The target is cyanate hydratase from Mycolicibacterium fluoranthenivorans: MPPPSLDKSESGRLLNDARTAQGVTWAELAAAINRPLVWTVAALLGKHPVSAEDATTICAKLGLGPEVQAALQRQPYRIPEPGLSSDPTIYRLHEAVDVYGAALKELIHEEFGDGIMSAINFAVSFERRADPGGDRVVVTFDGKFLPYQWG

The starting design is a 90-residue minibinder: GGLDPNGELTPAQQNDMRNEIEDVIFAFLSDYALIVKMKEEKEQELLDAGKAATKEDFAKNRRRFEKTAKMNYDDMMEAITKIKEKAANQ

Folding the sequences together gives this model.
């Protein structure tokens, strides 16, 4: 019986372990494949398929084998992963939507009308903003508005 | 990578293009599911309004759904076209 294919989630863990061990930043990996930072991190952790060329580049840079290279190129499973909401950093992101989602909905509808932010034309960015009182984590969701016009 | 001399994609390039298109289709399906939910929520509001809601209100909601669903489809097709154009220019 051939061994099962490497799971994309486990591939992401192995990739991140290799990255950490070698002191390679996520920004260096994104630059290596010329892709946006947040998209690259999500893809390498298993949430998007990576091209064959980009998978080769990442695996060569991190010394990863053919099982990871193949896993990077596969489509992700489209099911929730258990336990992510218990991580404090990730929990805070969920909490922000829980607290502010309704307010954001009201503001979006007031400004744009009824509708949603598109998943097709959607990007996430991440930056650090310096502040004398403590540096800021700045996350931006940039998505095309899909109107649901109501008369 | 580049294309072969006659401009055809390699098997790896074909697989990459397929994966990108599939990613767009999944995003399209996610948007479409929410558009259906908006239609259903408005239908329920109209049903809850009883006699205050007219046949034209239901017809207007149907036309709105169709317009938004078409925009969603058109956005998917535009993204797919860009993926194919990128692949052709590799």
């Amino acid at each position: 019986m051939p061994p099962p294919s490497l799971d994309k989630s486990e591939s992401g863990r192995l990739l991140n372990d290799a990255r950490t061990a070698q002191g390679v930043t996520w920004a260096e990996l994104a630059a290596a494949i010329n892709r946006p930072l947040v998209w690259t991190v999500a893809a390498l952790l298993g949430k998007h398929p990576v091209s064959a060329e980009d998978a080769t580049t990442i695996c060569a840079k991190l010394g990863l084998g053919p099982e990871v290279q193949a896993a990077l190129q596969r489509q992700p499973y489209r099911i929730p992963e258990p336990g992510l909401s218990s991580d404090p950093t990730i929990y805070r992101l969920h909490e922000a939507v829980d607290v502010y989602g309704a307010a954001l909905k009201e503001l979006i509808h007031e400004e744009f009308g009824d509708g949603i932010m598109s998943a097709i034309n959607f990007a996430v960015s991440f930056e650090r903003r310096a502040d004398p009182g403590g540096d800021r984590v700045v996350v931006t969701f940039d998505g095309k508005f899909l109107p649901y016009q109501w008369g | 990578g580049g294309l072969d001399p006659n401009g055809e994609l390699t098997p790896a390039q074909q697989n990459d293009m397929r994966n990108e298109i599939e990613d767009v289709i999944f995003a399209f399906l996610s948007d479409y599911a929410l558009i259906v939910k908006m239609k259903e929520e408005k239908e329920q509001e109209l049903l809850d309004a009883g006699k205050a809601a007219t046949k034209e209100d239901f017809a207007k909601n149907r036309r709105r759904f169709e317009k938004t669903a078409k925009m969603n489809y058109d956005d998917m097709m535009e993204a797919i076209t860009k993926i194919k154009e990128k692949a052709a220019n590799q």

The binder meets the target with two helices. The first runs from the target's Pro49, Ala52 and Gln75, past Arg78, to the stretch from Gly115 to Ile120. The second lies against the target's tail, from Lys144 onward. Every structure and binding effect described here comes from computation, with nothing measured.

Q: What does N19D/E22R/K39R do to the starting design?

A: Predicted affinity decreases. The binder's Asn19 donates a hydrogen bond to the backbone of target Gln73, which aspartate, lacking the amide NH2, cannot keep. Binder Arg22 rests against target Gln75 where glutamate made a hydrogen bond, and position 39 remains peripheral. Either lost bond could explain the decline.

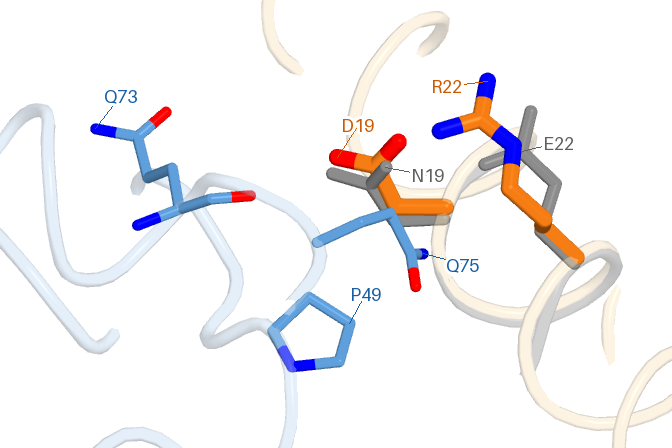
N19D and E22R beside target Pro49, Gln73 and Gln75, with old side chains gray, new ones orange and target residues blue. Only one of the repeated predictions is pictured each time, with dashes for its possible hydrogen bonds; some don't hold up in repeat predictions, and the text doesn't count them.

Q: How does D23T/K42R fare?

A: It is a better predicted binder and becomes the running best. Binder position 23 trades its links to target His48 and Arg78 for a hydrogen bond from threonine to Gln75. Where Lys42 had no stable partner, the binder's longer Arg42 forms a salt bridge with target Asp114 and lies against Tyr148. Binder Thr68 also gains a hydrogen bond to target Trp150, while Ile35 leaves the target's Tyr148. Neither replacement can be credited separately.

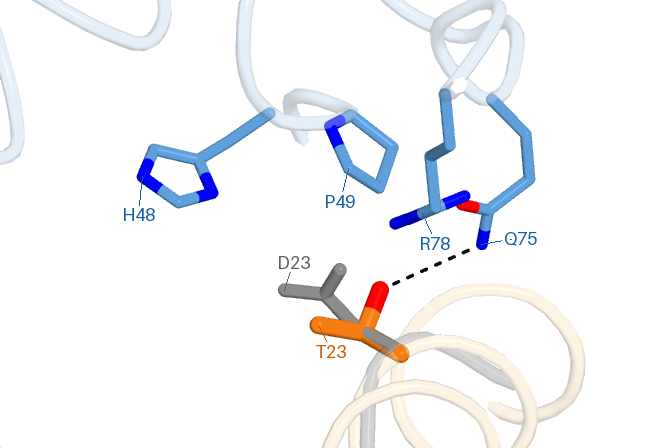
D23T with target His48, Pro49, Gln75 and Arg78.

Q: With that pair carried forward, what follows from N19D/F28L/R42A?

A: The round is predicted to be strongly deleterious. No reliable complex emerges, so the new contacts are unknown. The binder gives up the amide of Asn19 and the arginine that paired with target Asp114, while its Phe28 had only grazed target Ile120. The combined loss of polar groups may be responsible.

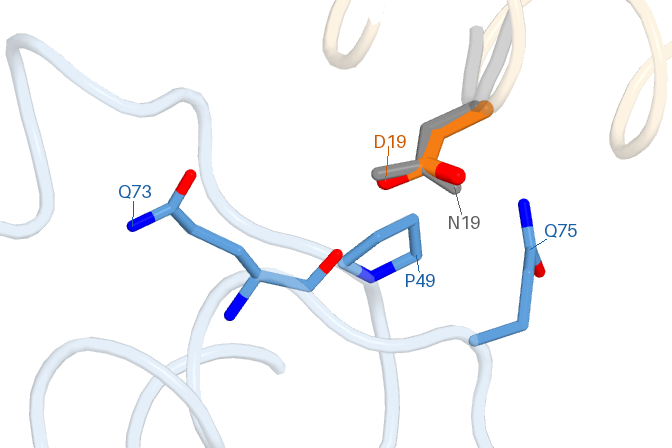
N19D, laid onto the earlier design's pose, near target Pro49, Gln73 and Gln75.

Q: What happens when N19Q/D31E lengthens two side chains?

A: The variant is predicted to bind far more weakly. Binder Gln19 still reaches target Gln75 but misses the Gln73 backbone. Binder Glu31 keeps the bonds to target Ser118 and Ala119, yet shifts from Leu146 toward Ile120. These sites may suit short side chains, since an extra methylene moves the polar group.

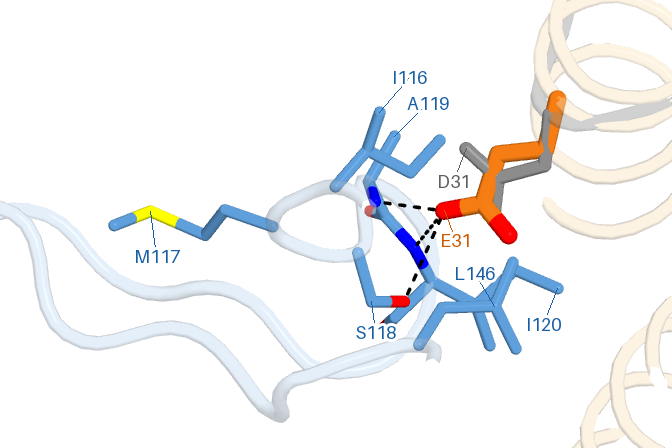
D31E among target Ile116 to Ile120 and Leu146.

Q: What about E20Y/M38A?

A: Predicted affinity decreases sharply, and the binder cannot be placed with confidence. Its Glu20 had no lasting contact, whereas its Met38 lay across target Gly115, Ile116 and Tyr148. Alanine is probably too short to cover that largely nonpolar patch, though the tyrosine could also contribute.

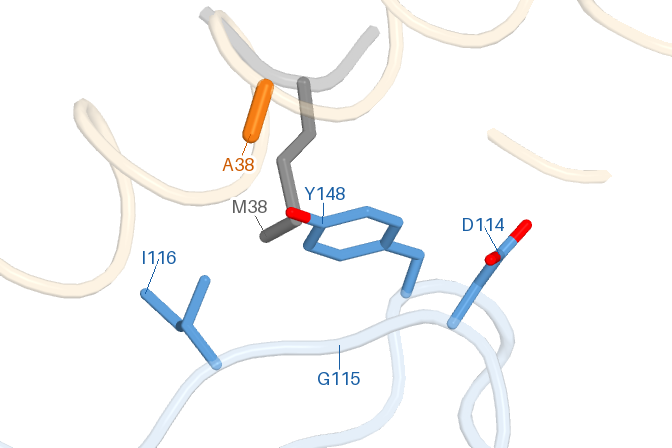
M38A with target Asp114, Gly115, Ile116 and Tyr148.

Q: How does the design respond to R42K/R64D?

A: The pair is predicted to be neutral, so the running best stays. Binder Lys42 loses the arginine's contacts with target Asp114 and Tyr148, while binder Asp64 still lies against Tyr148 and Trp150 despite the reversed charge. Unless the replacements offset each other, neither the salt bridge at 42 nor the charge at 64 seems essential.

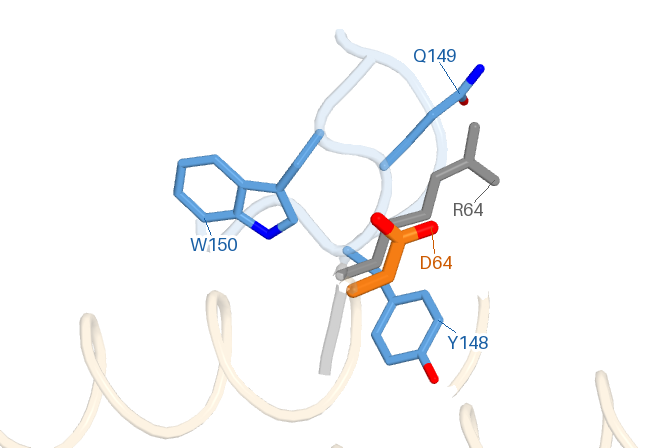
R64D beside target Tyr148, Gln149 and Trp150.

Q: Where does E22K/A27G leave the binder?

A: It is a poorer predicted binder. Its Lys22 settles against target Gln75, but its Gly27 hardly reaches target Ala119 and Ile120, where alanine's methyl group fitted. Glycine also tends to destabilize helices, so position 27 is a plausible cause, although the charge reversal at 22 cannot be excluded.

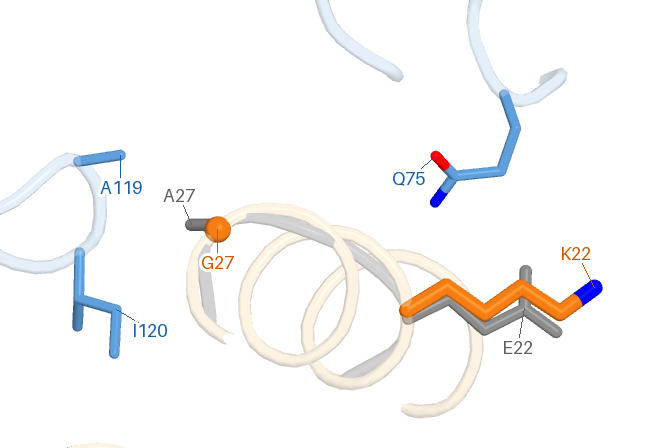
A27G and E22K with target Gln75, Ala119 and Ile120.

Q: What comes of F26I/F65L/D75S?

A: Predicted affinity decreases. Binder Phe26 lay against target Arg78, and isoleucine contacts Gln75 instead. Binder Leu65 only brushes target Tyr148, which phenylalanine packed against. Binder Ser75 reduces the salt bridge with target Lys144 to a hydrogen bond. Flat aromatic rings suit arginine and tyrosine partners, so their removal may outweigh small gains elsewhere.

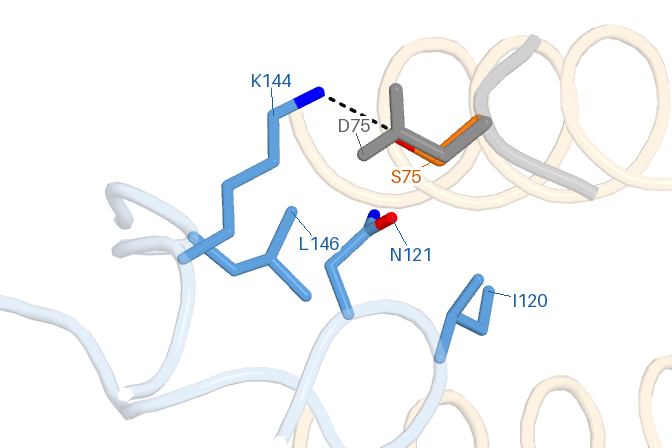
D75S near target Ile120, Asn121, Lys144 and Leu146.

Q: And N19K/M38N?

A: This pair is predicted to bind more weakly. Binder Lys19 keeps the bond to the target's Gln73 backbone and adds another to Val50. Binder Asn38 hydrogen-bonds to target Tyr148 but abandons Gly115 and Ile116, and the binder's Phe26, Asp31 and Leu34 also lose packing. The new hydrogen bonds apparently cannot make up for that loss.

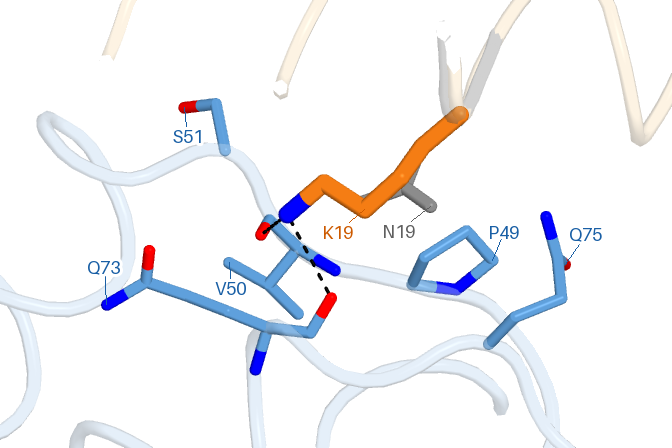
N19K with target Pro49, Val50, Ser51, Gln73 and Gln75.

Q: What is the effect of D31N/K51P/D75E?

A: Predicted affinity increases, making this the running best. Binder Asn31 keeps aspartate's contacts with target Ser118, Ala119 and Leu146, without holding a charge beside nonpolar groups. Binder Pro51 sits in a loop with no persistent target contact. The binder's longer Glu75 leaves target Lys144, hydrogen-bonds to Ser118 and Asn121, and lies against Ile120. That new network is a plausible source of the gain, but any of the replacements may contribute.

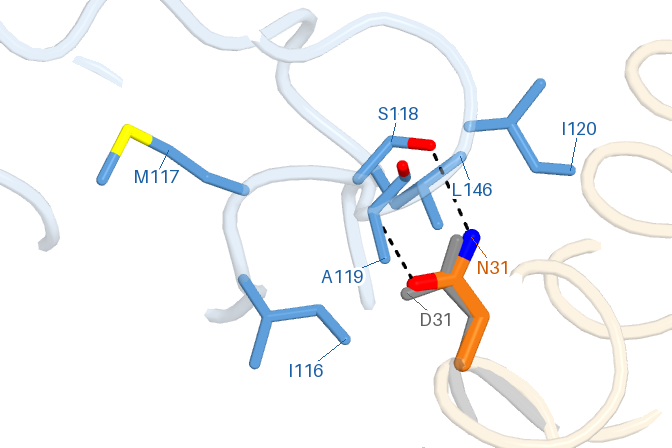
D31N among target Ile116 to Ile120 and Leu146.

Q: With those replacements kept, what does K67R/T68M do?

A: Predicted affinity is essentially unchanged. Binder Arg67 lies on target Trp150 as lysine did. Binder Met68 gives up threonine's hydrogen bonds to the target's Pro147 backbone and Trp150, and instead packs among Ile116, Leu146, Pro147 and Tyr148. Meanwhile the binder's Met38 loses target Ile116. The exchange looks roughly even, and the running best stands.

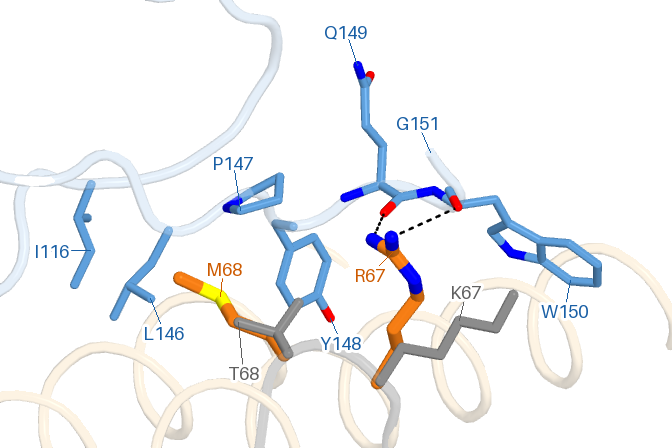
T68M and K67R with target Ile116 and Leu146 to Gly151.

Q: How does A12V/N15H/T68M compare?

A: It is predicted to be neutral and is not kept. Binder positions 12 and 15 only skim target Ala52 and Gln73, respectively, both before and after. Binder Met68 makes the same exchange as in the previous round, which suggests that flexible nonpolar packing can substitute for threonine's hydrogen bonds.

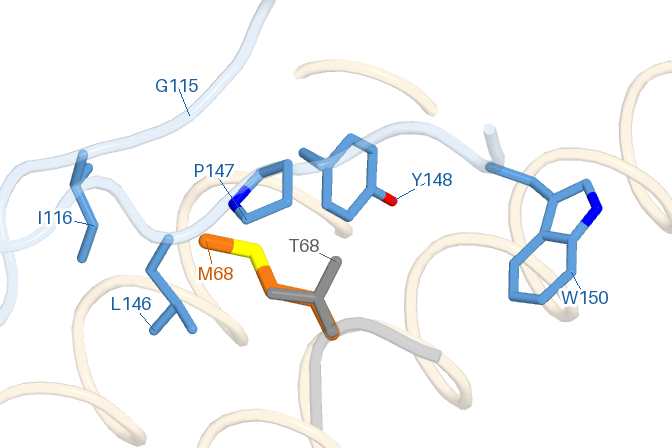
T68M with target Gly115, Ile116, Leu146, Pro147, Tyr148 and Trp150.

Q: What does F26L/K67V bring?

A: The result is a poorer predicted binder. Like isoleucine earlier, binder Leu26 contacts target Gln75 in place of Arg78. Binder Val67 scarcely reaches target Trp150, which lysine's long chain lay against. Binder Arg64 gains a salt bridge with target Asp114, but this seems not to offset the lost packing.

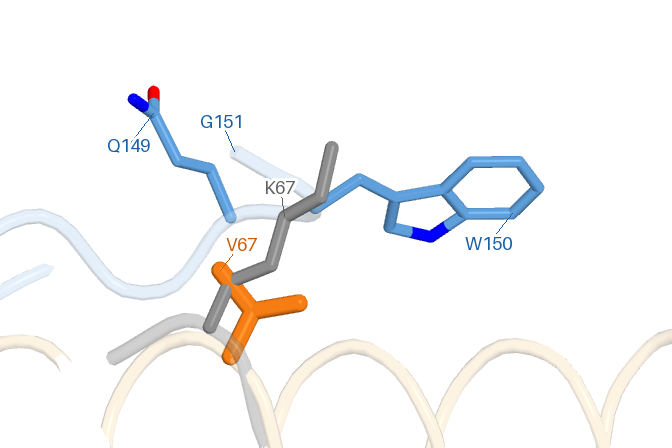
K67V near target Gln149, Trp150 and Gly151.

Q: How about F26T/T68W?

A: Predicted affinity decreases greatly. Binder Thr26 still contacts target Arg78 and even hydrogen-bonds to it. Binder Trp68 loses the bonds to target Pro147 and Trp150 and lies on Gly115 and Tyr148. The binder's Met38 loses target Tyr148, and its Arg42 loses Asp114. The rigid indole may crowd a space that methionine could adapt to, though losing Phe26 from the binder may also count.

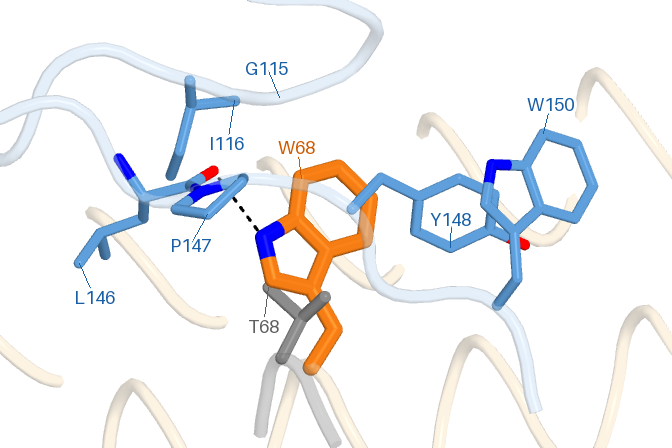
T68W with target Gly115, Ile116, Leu146, Pro147, Tyr148 and Trp150.

Q: What happens with D16E/F28L?

A: The round is predicted to be deleterious. Binder Asp16 hydrogen-bonds to the backbone of target Ala52, where a helix begins and an exposed NH suits a short acid. Glutamate loses that bond and touches only Ser51, perhaps because it overshoots. Binder position 28 stays marginal, and the binder's Arg42 slips off target Tyr148.

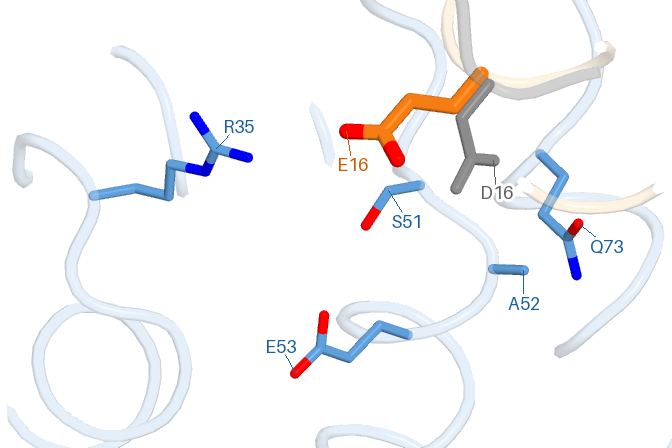
D16E with target Arg35, Ser51, Ala52, Glu53 and Gln73.

Q: What does A27G/F28I/A79Y do?

A: The variant is a far poorer predicted binder, with no dependable placement on the target. All three binder positions were near target Ile120, but only Ala27 was firmly in contact. Losing its methyl may hurt again, and a bulky tyrosine at 79 might clash, but there are no new contacts to settle the cause.

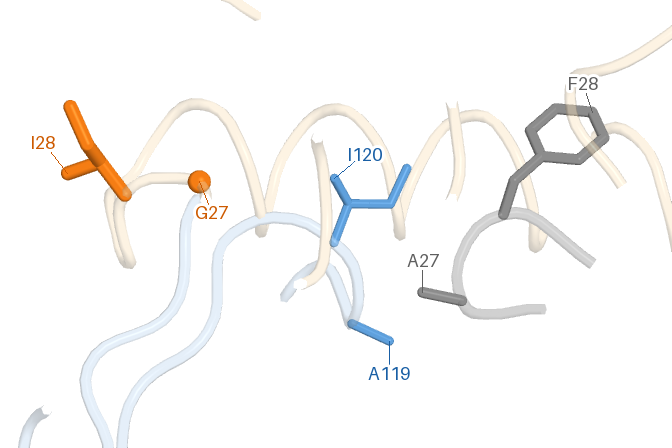
A27G and F28I, laid onto the earlier design's pose, beside target Ala119 and Ile120.

Q: How does N31V/M38I fare?

A: It is predicted to be strongly deleterious, and the binding arrangement is uncertain. Valine cannot supply the side-chain hydrogen bonds that binder Asn31 offers around target Ser118 and Ala119. Isoleucine is nonpolar, but may lack the reach of binder Met38 across target Gly115, Ile116 and Tyr148. Both new residues are also beta-branched, which can strain a helix.

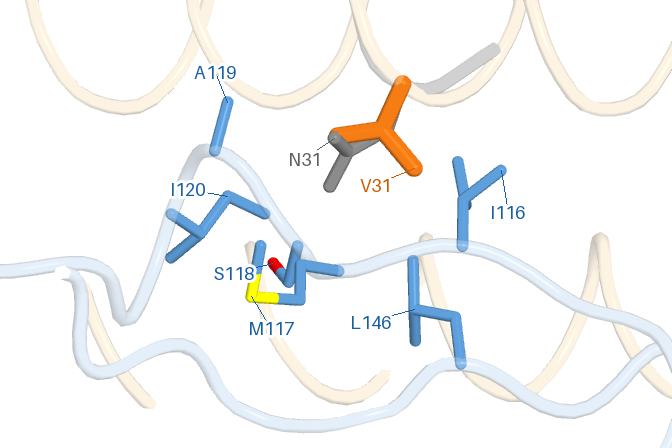
N31V, laid onto the earlier design's pose, among target Ile116 to Ile120 and Leu146.

Q: What follows from D16W/E22R?

A: This variant is predicted to bind much more weakly. Binder Trp16 touches target Ser51 but, like glutamate, misses the Ala52 backbone. Binder Arg22 rests on target Gln75, while the binder's Thr23 loses its bond to that residue and its Phe26 leaves target Arg78. Together the replacements appear to loosen this end of the first helix.

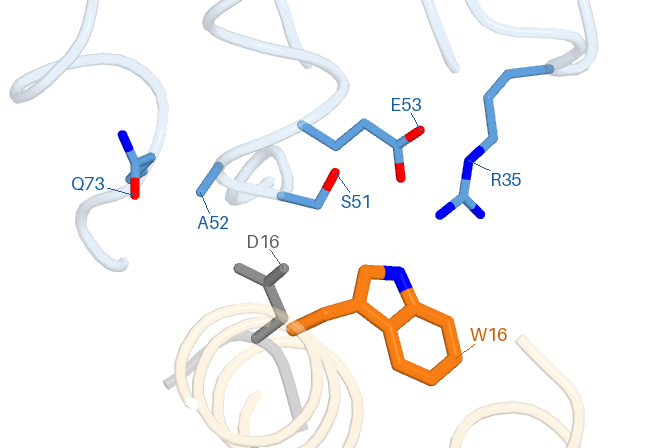
D16W with target Arg35, Ser51, Ala52, Glu53 and Gln73.

The best design overall carries D23T/D31N/K42R/K51P/D75E and is a far better predicted binder than the start, with a confidently modelled interface: GGLDPNGELTPAQQNDMRNEIETVIFAFLSNYALIVKMKEEREQELLDAGPAATKEDFAKNRRRFEKTAKMNYDEMMEAITKIKEKAANQ

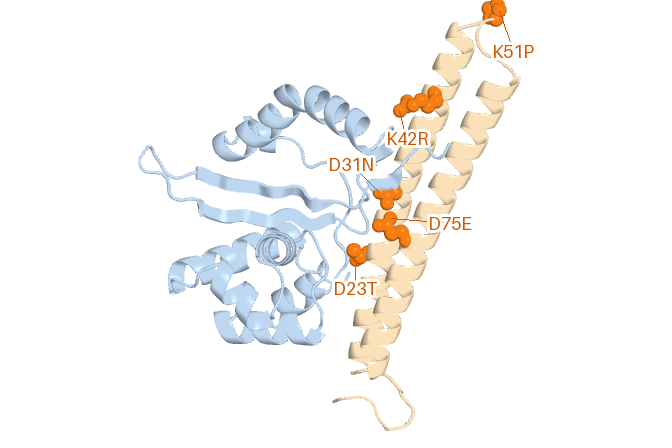
The final complex, with the target pale blue, the binder pale orange and side chains that differ from the start as orange spheres.

What does this target want? Since replacements always came in groups, the preferences at single positions are inferences. On the binder's first helix, the predictions favor short polar side chains: Asp16 at the target's Ala52 backbone, Asn19 at Gln73, Thr23 at Gln75, and Asn31 at Ser118 and Ala119. They also favor the binder's aromatic Phe26 against target Arg78, small Ala27 against Ala119 and Ile120, and long, flexible Met38 across Gly115, Ile116 and Tyr148. Binder Arg42 pairs with target Asp114 but appears dispensable.

On the second helix, the predictions favor binder Phe65 on target Tyr148, a long side chain at 67 on target Trp150, threonine or methionine at 68, and Glu75 reaching target Ser118 and Asn121. They argue against lengthening binder residues 16, 19 or 31, a positive charge at 22, glycine at 27, a short or branched residue at 38, and tryptophan at 68.